The target was a KTSC domain-containing protein from Sphingobacteriales.

Target sequence: MPSAVIKSYRYDGDTQIFEVVYHSGKVYHYLNVPESEYRLFKATMVKGIWFNRHIKNKYAFKEVTPGLNQTDLFTT

Starting nanobody, numbered sequentially along the chain: QLQLVESGGGLVQAGGSMRLSCAASRNVIYLKTGWHRQAPGKQRELVAKIDDGGTDYADSVKGRFTISRDNTKNTVYLQMNSLKVEDTAVYYCAALLLTNYPVYWGQGTQVTVSS

Structure prediction before any mutation:
């Protein structure tokens, strides 16, 4: 089983959604994540382990499929 | 809602420099942001982008343009050096909050490079 490795992440404080993009290309939205949790995630040196312990197992989530236009707009 | 306001455009001689600013109504460190441009008769093209993963540039501007951000001012910058007539365009600031959310656009600022 290939392990999921976080490629990038974003957070929207108004909606409290934490977005994670894996190197596989899969995108997940974790819901109702307080900004304080996100700031701890940013501060840790072991992001994958920390995320799995504190976010992945605690918050509801959904997988999202990227739209083609959004990919093209920020790809050189 | 996210508001983006560009400033800094105008008329400049070829070989000159100019800095564009994009003030955001929210923290820019949470956003994927970039600068696009549209020259007369051409399609809008991405010039530079910045996010937590770093920066990237169109080949036509590498080594001449630098994108940066100031988190304390919620502002994204495009420093344009060694300007060419081909750089003449309307420059737009764009931001993406999250995947499949709307892309937000500024109103654009005209950059005109004269020879």
């Amino acid at each position: 089983m290939p392990s999921a490795v976080i490629k990038s992440y974003r957070y929207d404080g108004d909606t409290q959604i934490f977005e994670v993009v894996y190197h596989s290309g899969k995108v997940y939205h974790y819901l109702n994540v307080p900004e304080s949790e996100y700031r701890l995630f940013k501060a840790t040196m072991v992001k994958g382990i920390w995320f799995n312990r504190h976010i992945k197992n605690k918050y509801a989530f959904k997988e999202v499929t990227p739209g083609l236009n959004q990919t093209d707009l920020f790809t050189t | 809602q996210l508001q983006l306001v560009e400033s800094g455009g105008g008329l400049v001689q070829a070989g000159g420099s100019m800095r564009l600013s994009c003030a955001a109504s929210r923290n820019v460190i949470y956003l994927k942001t970039g600068w696009h441009r549209q020259a007369p008769g051409k399609q809008r093209e991405l010039v530079a982008k910045i996010d937590d993963g770093g920066t990237d540039y169109a080949d036509s501007v590498k080594g001449r343009f630098t994108i940066s951000r100031d988190n304390t001012k919620n502002t994204v910058y495009l420093q344009m050096n060694s300007l060419k007539v081909e750089d003449t365009a309307v420059y737009y600031c764009a931001a993406l909050l999250l995947t499949n959310y709307p892309v937000y656009w500024g109103q654009g600022t005209q950059v005109t490079v004269s020879s």

All structures and binding outcomes described here were computed, not measured.

The first variant, Leu98 to Asn in the binder's CDR3, scored below the starting design, which remained the template. Leucine had rested against the target's Arg10, Asp12, Ile17, Glu19 and His29; with asparagine, no reliable binding pose emerged. Even charged side chains have nonpolar stems, and a polar amide probably covered them poorly.

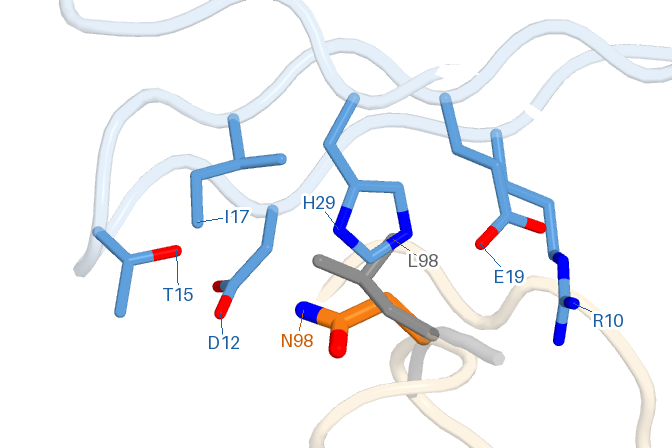
Leu98 to Asn on the template's pose, with the old side chain gray, the new one orange, and target residues including Arg10, Ile17 and Glu19 blue. In every panel, a dashed line is a polar contact in that particular model; the text goes by what most predictions agree on, which may be fewer bonds.

Pairing Arg26 to Tyr in CDR1 with Leu96 to Gln in CDR3 scored below the template. Arg26 had formed salt bridges with target Asp12 and Asp14, while Leu96 lay against target Arg10 and Phe74. The variant could not be placed reliably, and lost charge pairing or lost hydrophobic contact could have been responsible.

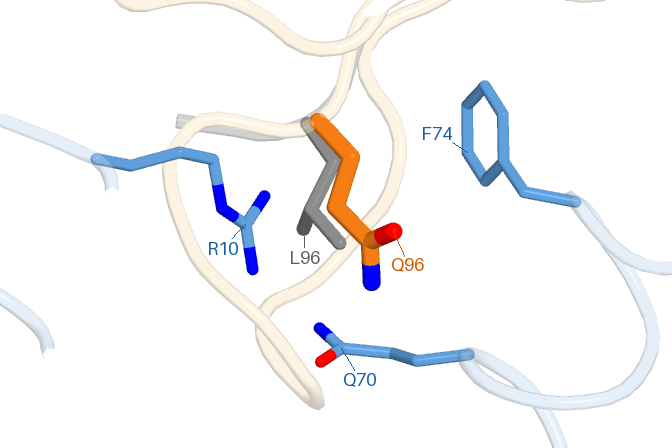
Leu96 to Gln on the template's pose, near target Arg10, Gln70 and Phe74.

Tyr101 to Phe in CDR3 scored about level with the template and was not kept. The hydrogen bond to target Gln70 survived, as it came from the binder's backbone, and phenylalanine added contact with target Ile17. In this pose the hydroxyl seemed dispensable.

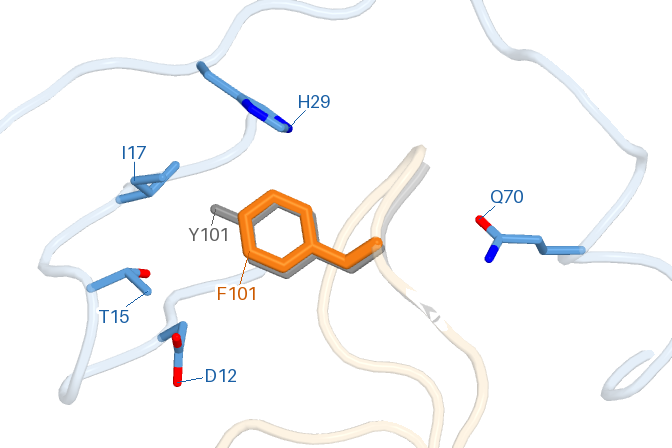
Tyr101 to Phe, with target Ile17, His29 and Gln70.

On its own, Arg26 to Tyr scored below the template. A neutral ring could not replace the salt bridges to target Asp12 and Asp14, which probably explained the lack of a dependable pose. This mutation was thus enough to do harm, leaving the earlier effect of Leu96 to Gln unresolved.

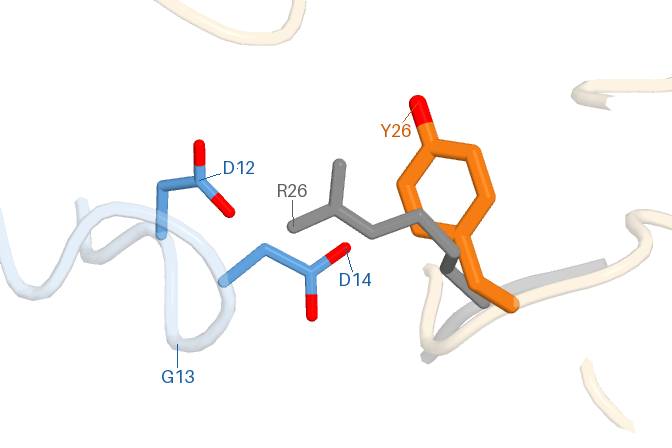
Arg26 to Tyr on the template's pose, beside target Asp12, Gly13 and Asp14.

With Pro102 to Gly in CDR3, the variant scored above the template and replaced it. Both residues only grazed target Gln70, so glycine's flexibility may have acted by letting the loops resettle. Binder Tyr30 gained a backbone hydrogen bond with target Tyr11, and binder Leu31 met target Asp12, while binder Thr99 gave up hydrogen bonds to target Arg10 and Glu19.

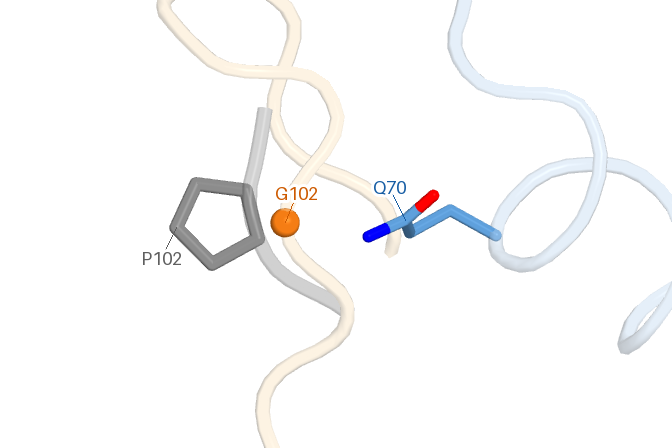
Pro102 to Gly, with target Gln70.

Tyr30 to Arg in CDR1, together with Tyr57 to Leu in CDR2, scored far below the template. No credible pose remained. Tyr30 had nestled against target Tyr11, Glu35, Tyr38 and Lys42 and hydrogen-bonded to Glu35, whereas Tyr57 hardly reached target Thr76. Losing the ring at position 30 was the likelier cause, though it was not tested alone.

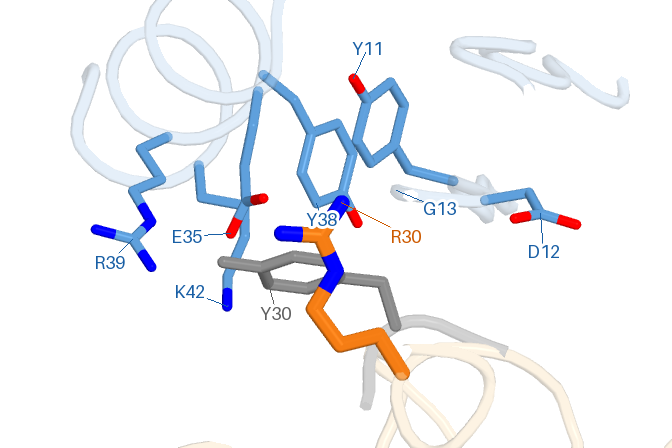
Tyr30 to Arg on the template's pose, among target Tyr11, Glu35, Tyr38 and Lys42.

A variant combining Lys32 to Val in CDR1 with Leu97 to Tyr and Tyr101 to Ser in CDR3 scored far below the template. Lys32 had touched target Arg10 and Phe74, and Leu97 had no consistent partner. Tyr101 had by now settled against target Glu19, His29, Val64 and Pro66, hydrogen-bonding to Glu19 and His29. Serine was probably too short to do this, although any of the mutations could have left the pose uncertain.

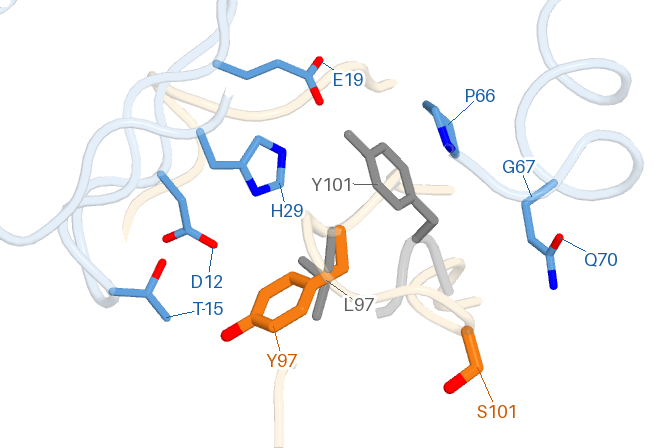
Tyr101 to Ser and Leu97 to Tyr on the template's pose, with target Asp12, Glu19, His29 and Pro66.

The CDR3 mutations Leu96 to Met and Val103 to Trp together scored below the template. Methionine lost leucine's contact with target Phe74, while tryptophan kept target Leu73 and Phe74 but not Gln70. Binder Leu46 and Asp56 also lost their hold on target Thr76, suggesting that the longer side chains disturbed the target's C-terminal tail.

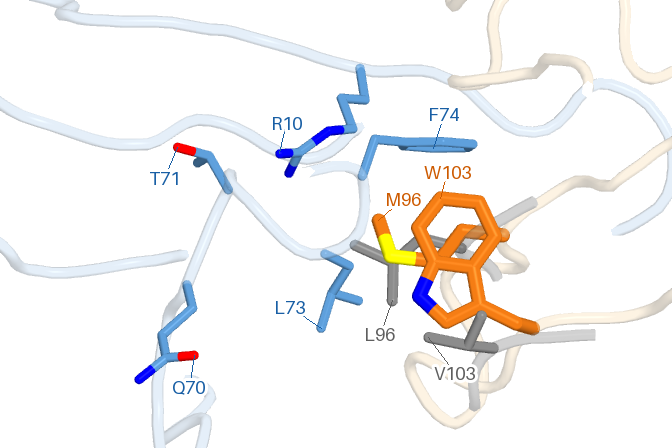
Val103 to Trp and Leu96 to Met, with target Arg10, Gln70, Leu73 and Phe74.

Next came Tyr57 to Asn in CDR2 with Leu98 to Lys and Thr99 to His in CDR3, which scored far below the template. The pose became unreliable. Tyr57 had been peripheral and Thr99 had touched target Thr15, but Leu98 had covered target Arg10, Tyr11, Asp12, Ile17 and Glu19. As with asparagine earlier, a polar replacement at 98 plausibly spoiled that fit, though its share was not isolated.

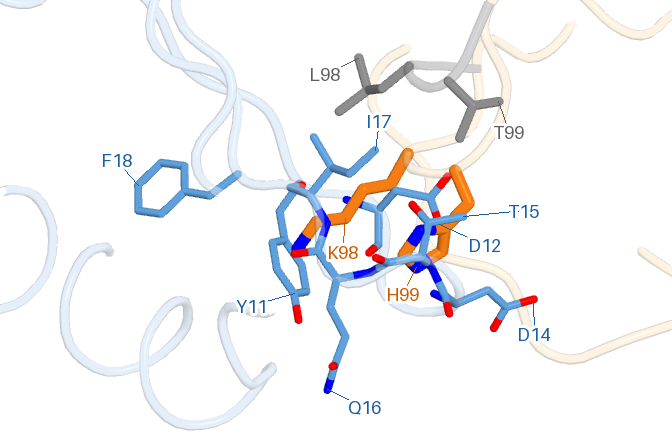
Leu98 to Lys and Thr99 to His on the template's pose, near target Tyr11, Asp12, Thr15 and Ile17.

When Tyr57 to Asn was paired with Leu97 to Arg in CDR3, the variant scored above the template and took its place. Position 57 still only brushed target Thr76. Arg97, however, formed salt bridges with target Asp12 and Asp14 where leucine had lacked a steady partner. This charge pairing probably drove the gain, even though binder Arg26 lost its own bridge to target Asp12.

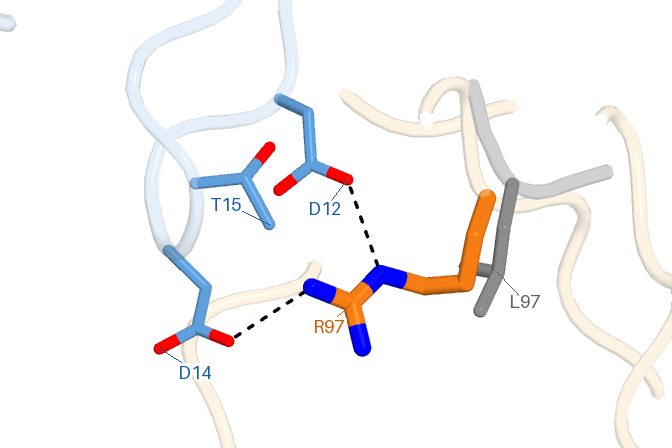
Leu97 to Arg, with target Asp12, Asp14 and Thr15.

Gly34 to Met in CDR1 plus Arg97 to Ser scored far below the new template. Serine could not keep the salt bridges to target Asp12 and Asp14, and methionine added bulk where glycine had just reached target Phe74. Either could explain why no convincing pose was found.

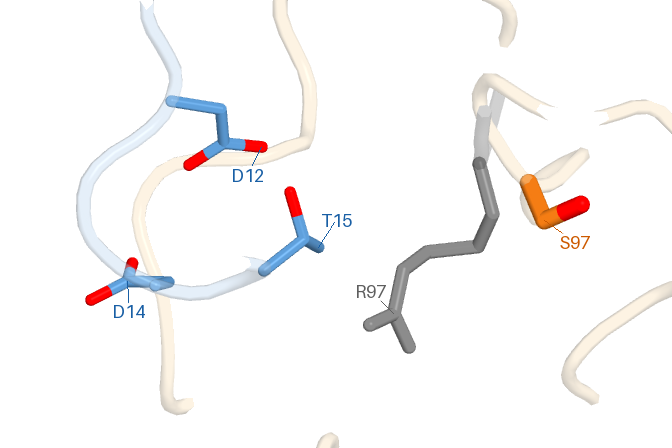
Arg97 to Ser, with target Asp12, Asp14 and Thr15.

The variant carrying Asn27 to Tyr in CDR1 and Tyr101 to Asn scored far below the template. Its placement was uncertain. Asn27 had touched target Gly13 and Asp14 and hydrogen-bonded to target Glu35; Tyr101 had bonded to target Glu19 and His29 while lying against Val64, Pro66 and Gln70. As with serine, the result hinted that position 101 needed a ring, but the mutation at 27 may also have hurt.

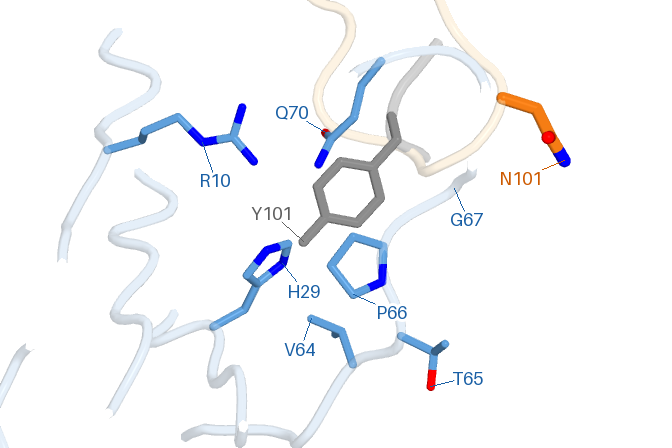
Tyr101 to Asn on the template's pose, near target His29, Val64, Pro66 and Gln70.

Two reversions, Arg97 to Leu and Gly102 to Pro, together scored far below the template. Position 97 lost its salt bridges to target Asp12 and Asp14, although binder Arg26 regained its bridge to the former. Only Asn57 now distinguished this variant from the start, suggesting that the earlier progress had depended on the CDR3 mutations.

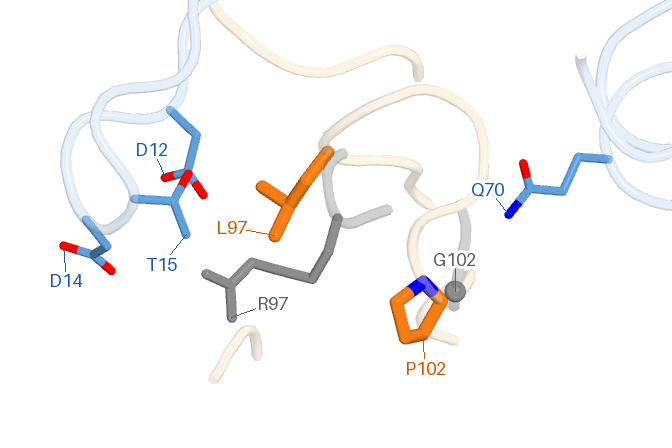
Arg97 to Leu and Gly102 to Pro, with target Asp12, Asp14, Thr15 and Gln70.

Tyr30 to Pro in CDR1 with Val103 to Thr in CDR3 scored below the template. Proline lost the contacts with target Tyr11, Glu35 and Tyr38, and the more polar threonine only skimmed target Leu73, where valine had pressed on both Leu73 and Phe74. The binder shifted, and its Asp52 formed a salt bridge with target Arg10, apparently too little compensation.

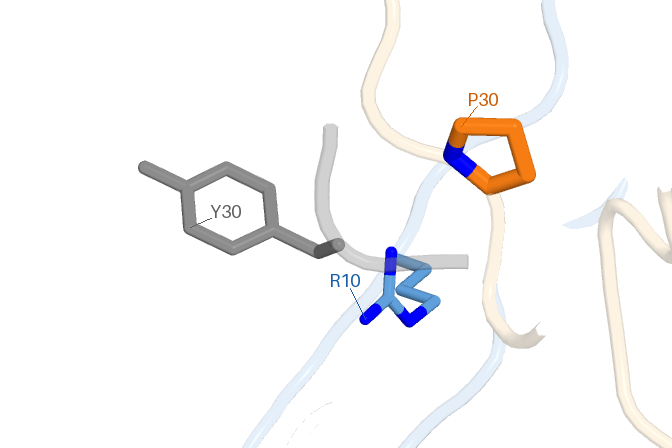
Tyr30 to Pro near target Arg10, with the old binder superimposed on the new pose.

The neighbouring CDR1 mutations Lys32 to Ile and Thr33 to Met scored above the template, and both were carried forward. Lysine had held a positive charge near target Arg10; isoleucine lay against that arginine and retained contact with target Phe74. Binder His36 also gained contact with that ring. Relief of repulsion was a likely explanation, since position 33 stayed marginal, but an indirect role for methionine remained possible.

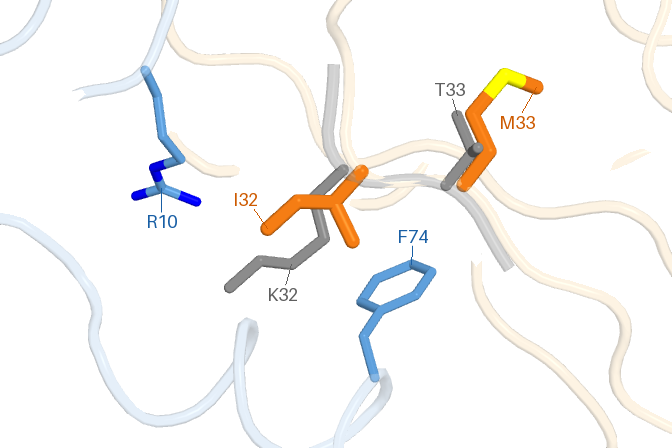
Lys32 to Ile and Thr33 to Met, with target Arg10 and Phe74.

Combining Val28 to Ile in CDR1, Asn57 to Tyr in CDR2 and Thr99 to Leu in CDR3 gave a variant that scored above the template and succeeded it. Leucine settled onto target Thr15 and Ile17, which threonine had scarcely reached, while positions 28 and 57 made little or no contact. The added nonpolar contact was the most visible explanation, despite a lost hydrogen bond from binder Asn27 to target Glu35.

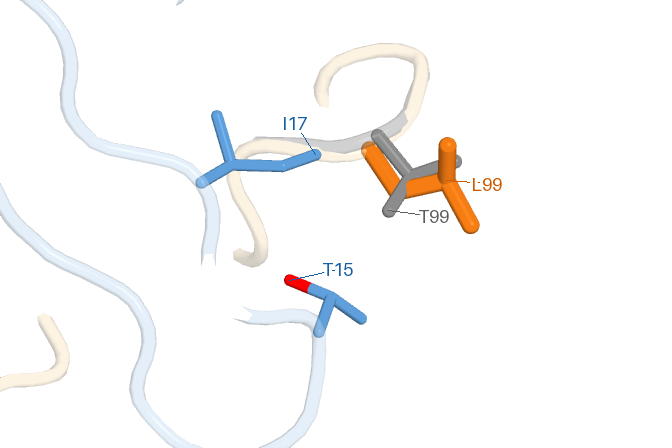
Thr99 to Leu, with target Thr15 and Ile17.

Asn27 to Tyr and Ile32 to Tyr in CDR1, joined by Arg97 to His, scored far below the template. No trustworthy pose emerged. Histidine, shorter and mostly neutral, was unlikely to preserve the salt bridges to target Asp12 and Asp14, and tyrosine at 32 may have crowded target Arg10 and Phe74. Asn27 had made only glancing contacts, but the effects could not be separated.

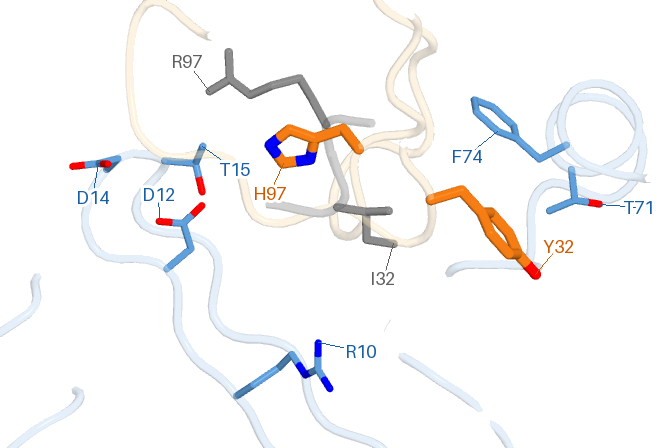
Arg97 to His and Ile32 to Tyr on the template's pose, with target Arg10, Asp12, Asp14 and Phe74.

With Arg26 to Tyr in CDR1 and Lys49 to Val in CDR2, the variant scored far below the template. Arg26 had leaned on target Asp14 and Lys49 on target Phe74, and without them the pose was unresolved. Arg26 no longer formed a salt bridge, but its charge may still have suited the acidic surroundings, and valine may have been too short to replace lysine.

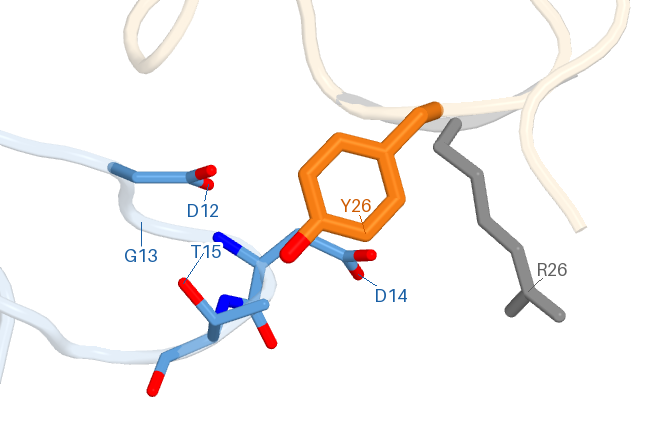
Arg26 to Tyr on the template's pose, beside target Asp12, Gly13, Asp14 and Thr15.

The best design overall was the last template, which scored far above the start and had a confidently predicted interface. It carried Val28 to Ile, Lys32 to Ile, Thr33 to Met, Leu97 to Arg, Thr99 to Leu and Pro102 to Gly.

Final sequence: QLQLVESGGGLVQAGGSMRLSCAASRNIIYLIMGWHRQAPGKQRELVAKIDDGGTDYADSVKGRFTISRDNTKNTVYLQMNSLKVEDTAVYYCAALRLLNYGVYWGQGTQVTVSS

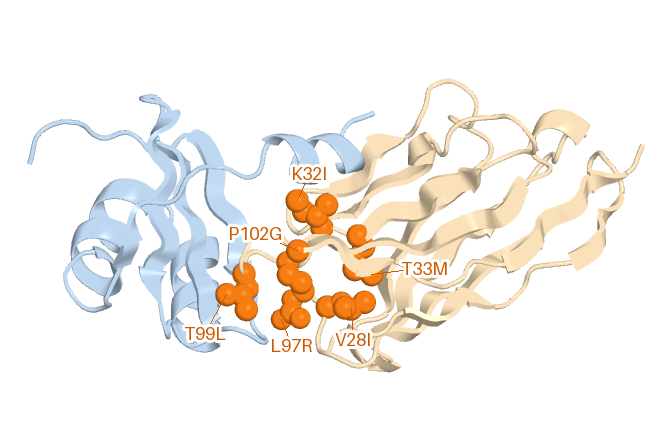
The whole final complex, with the target pale blue, the binder pale orange and side chains that differ from the start as orange spheres.

The predictions favored positive charge facing target Asp12 and Asp14, supplied by binder Arg97 with Arg26 nearby. They favored leucines at binder positions 98 and 99 over the surface around target Ile17, and a flexible glycine at 102. Aromatic residues appeared to suit two further sites, with binder Tyr30 against target Tyr11, Glu35 and Tyr38, and binder Tyr101 against target Glu19 and His29. Around target Phe74, the preferred design placed moderately sized nonpolar side chains, the binder's Ile32, Leu46, Leu96 and Val103, supported by its His36, Lys49 and Ala94.

The predictions argued against polar residues at binder position 98, tyrosine at 26, loss of the charge at 97 or the rings at 30 and 101, positive charge beside target Arg10, and bulky aromatics around target Phe74. Of these warnings, only asparagine at 98 and tyrosine at 26 rested on single mutations; the others were inferred from combined changes.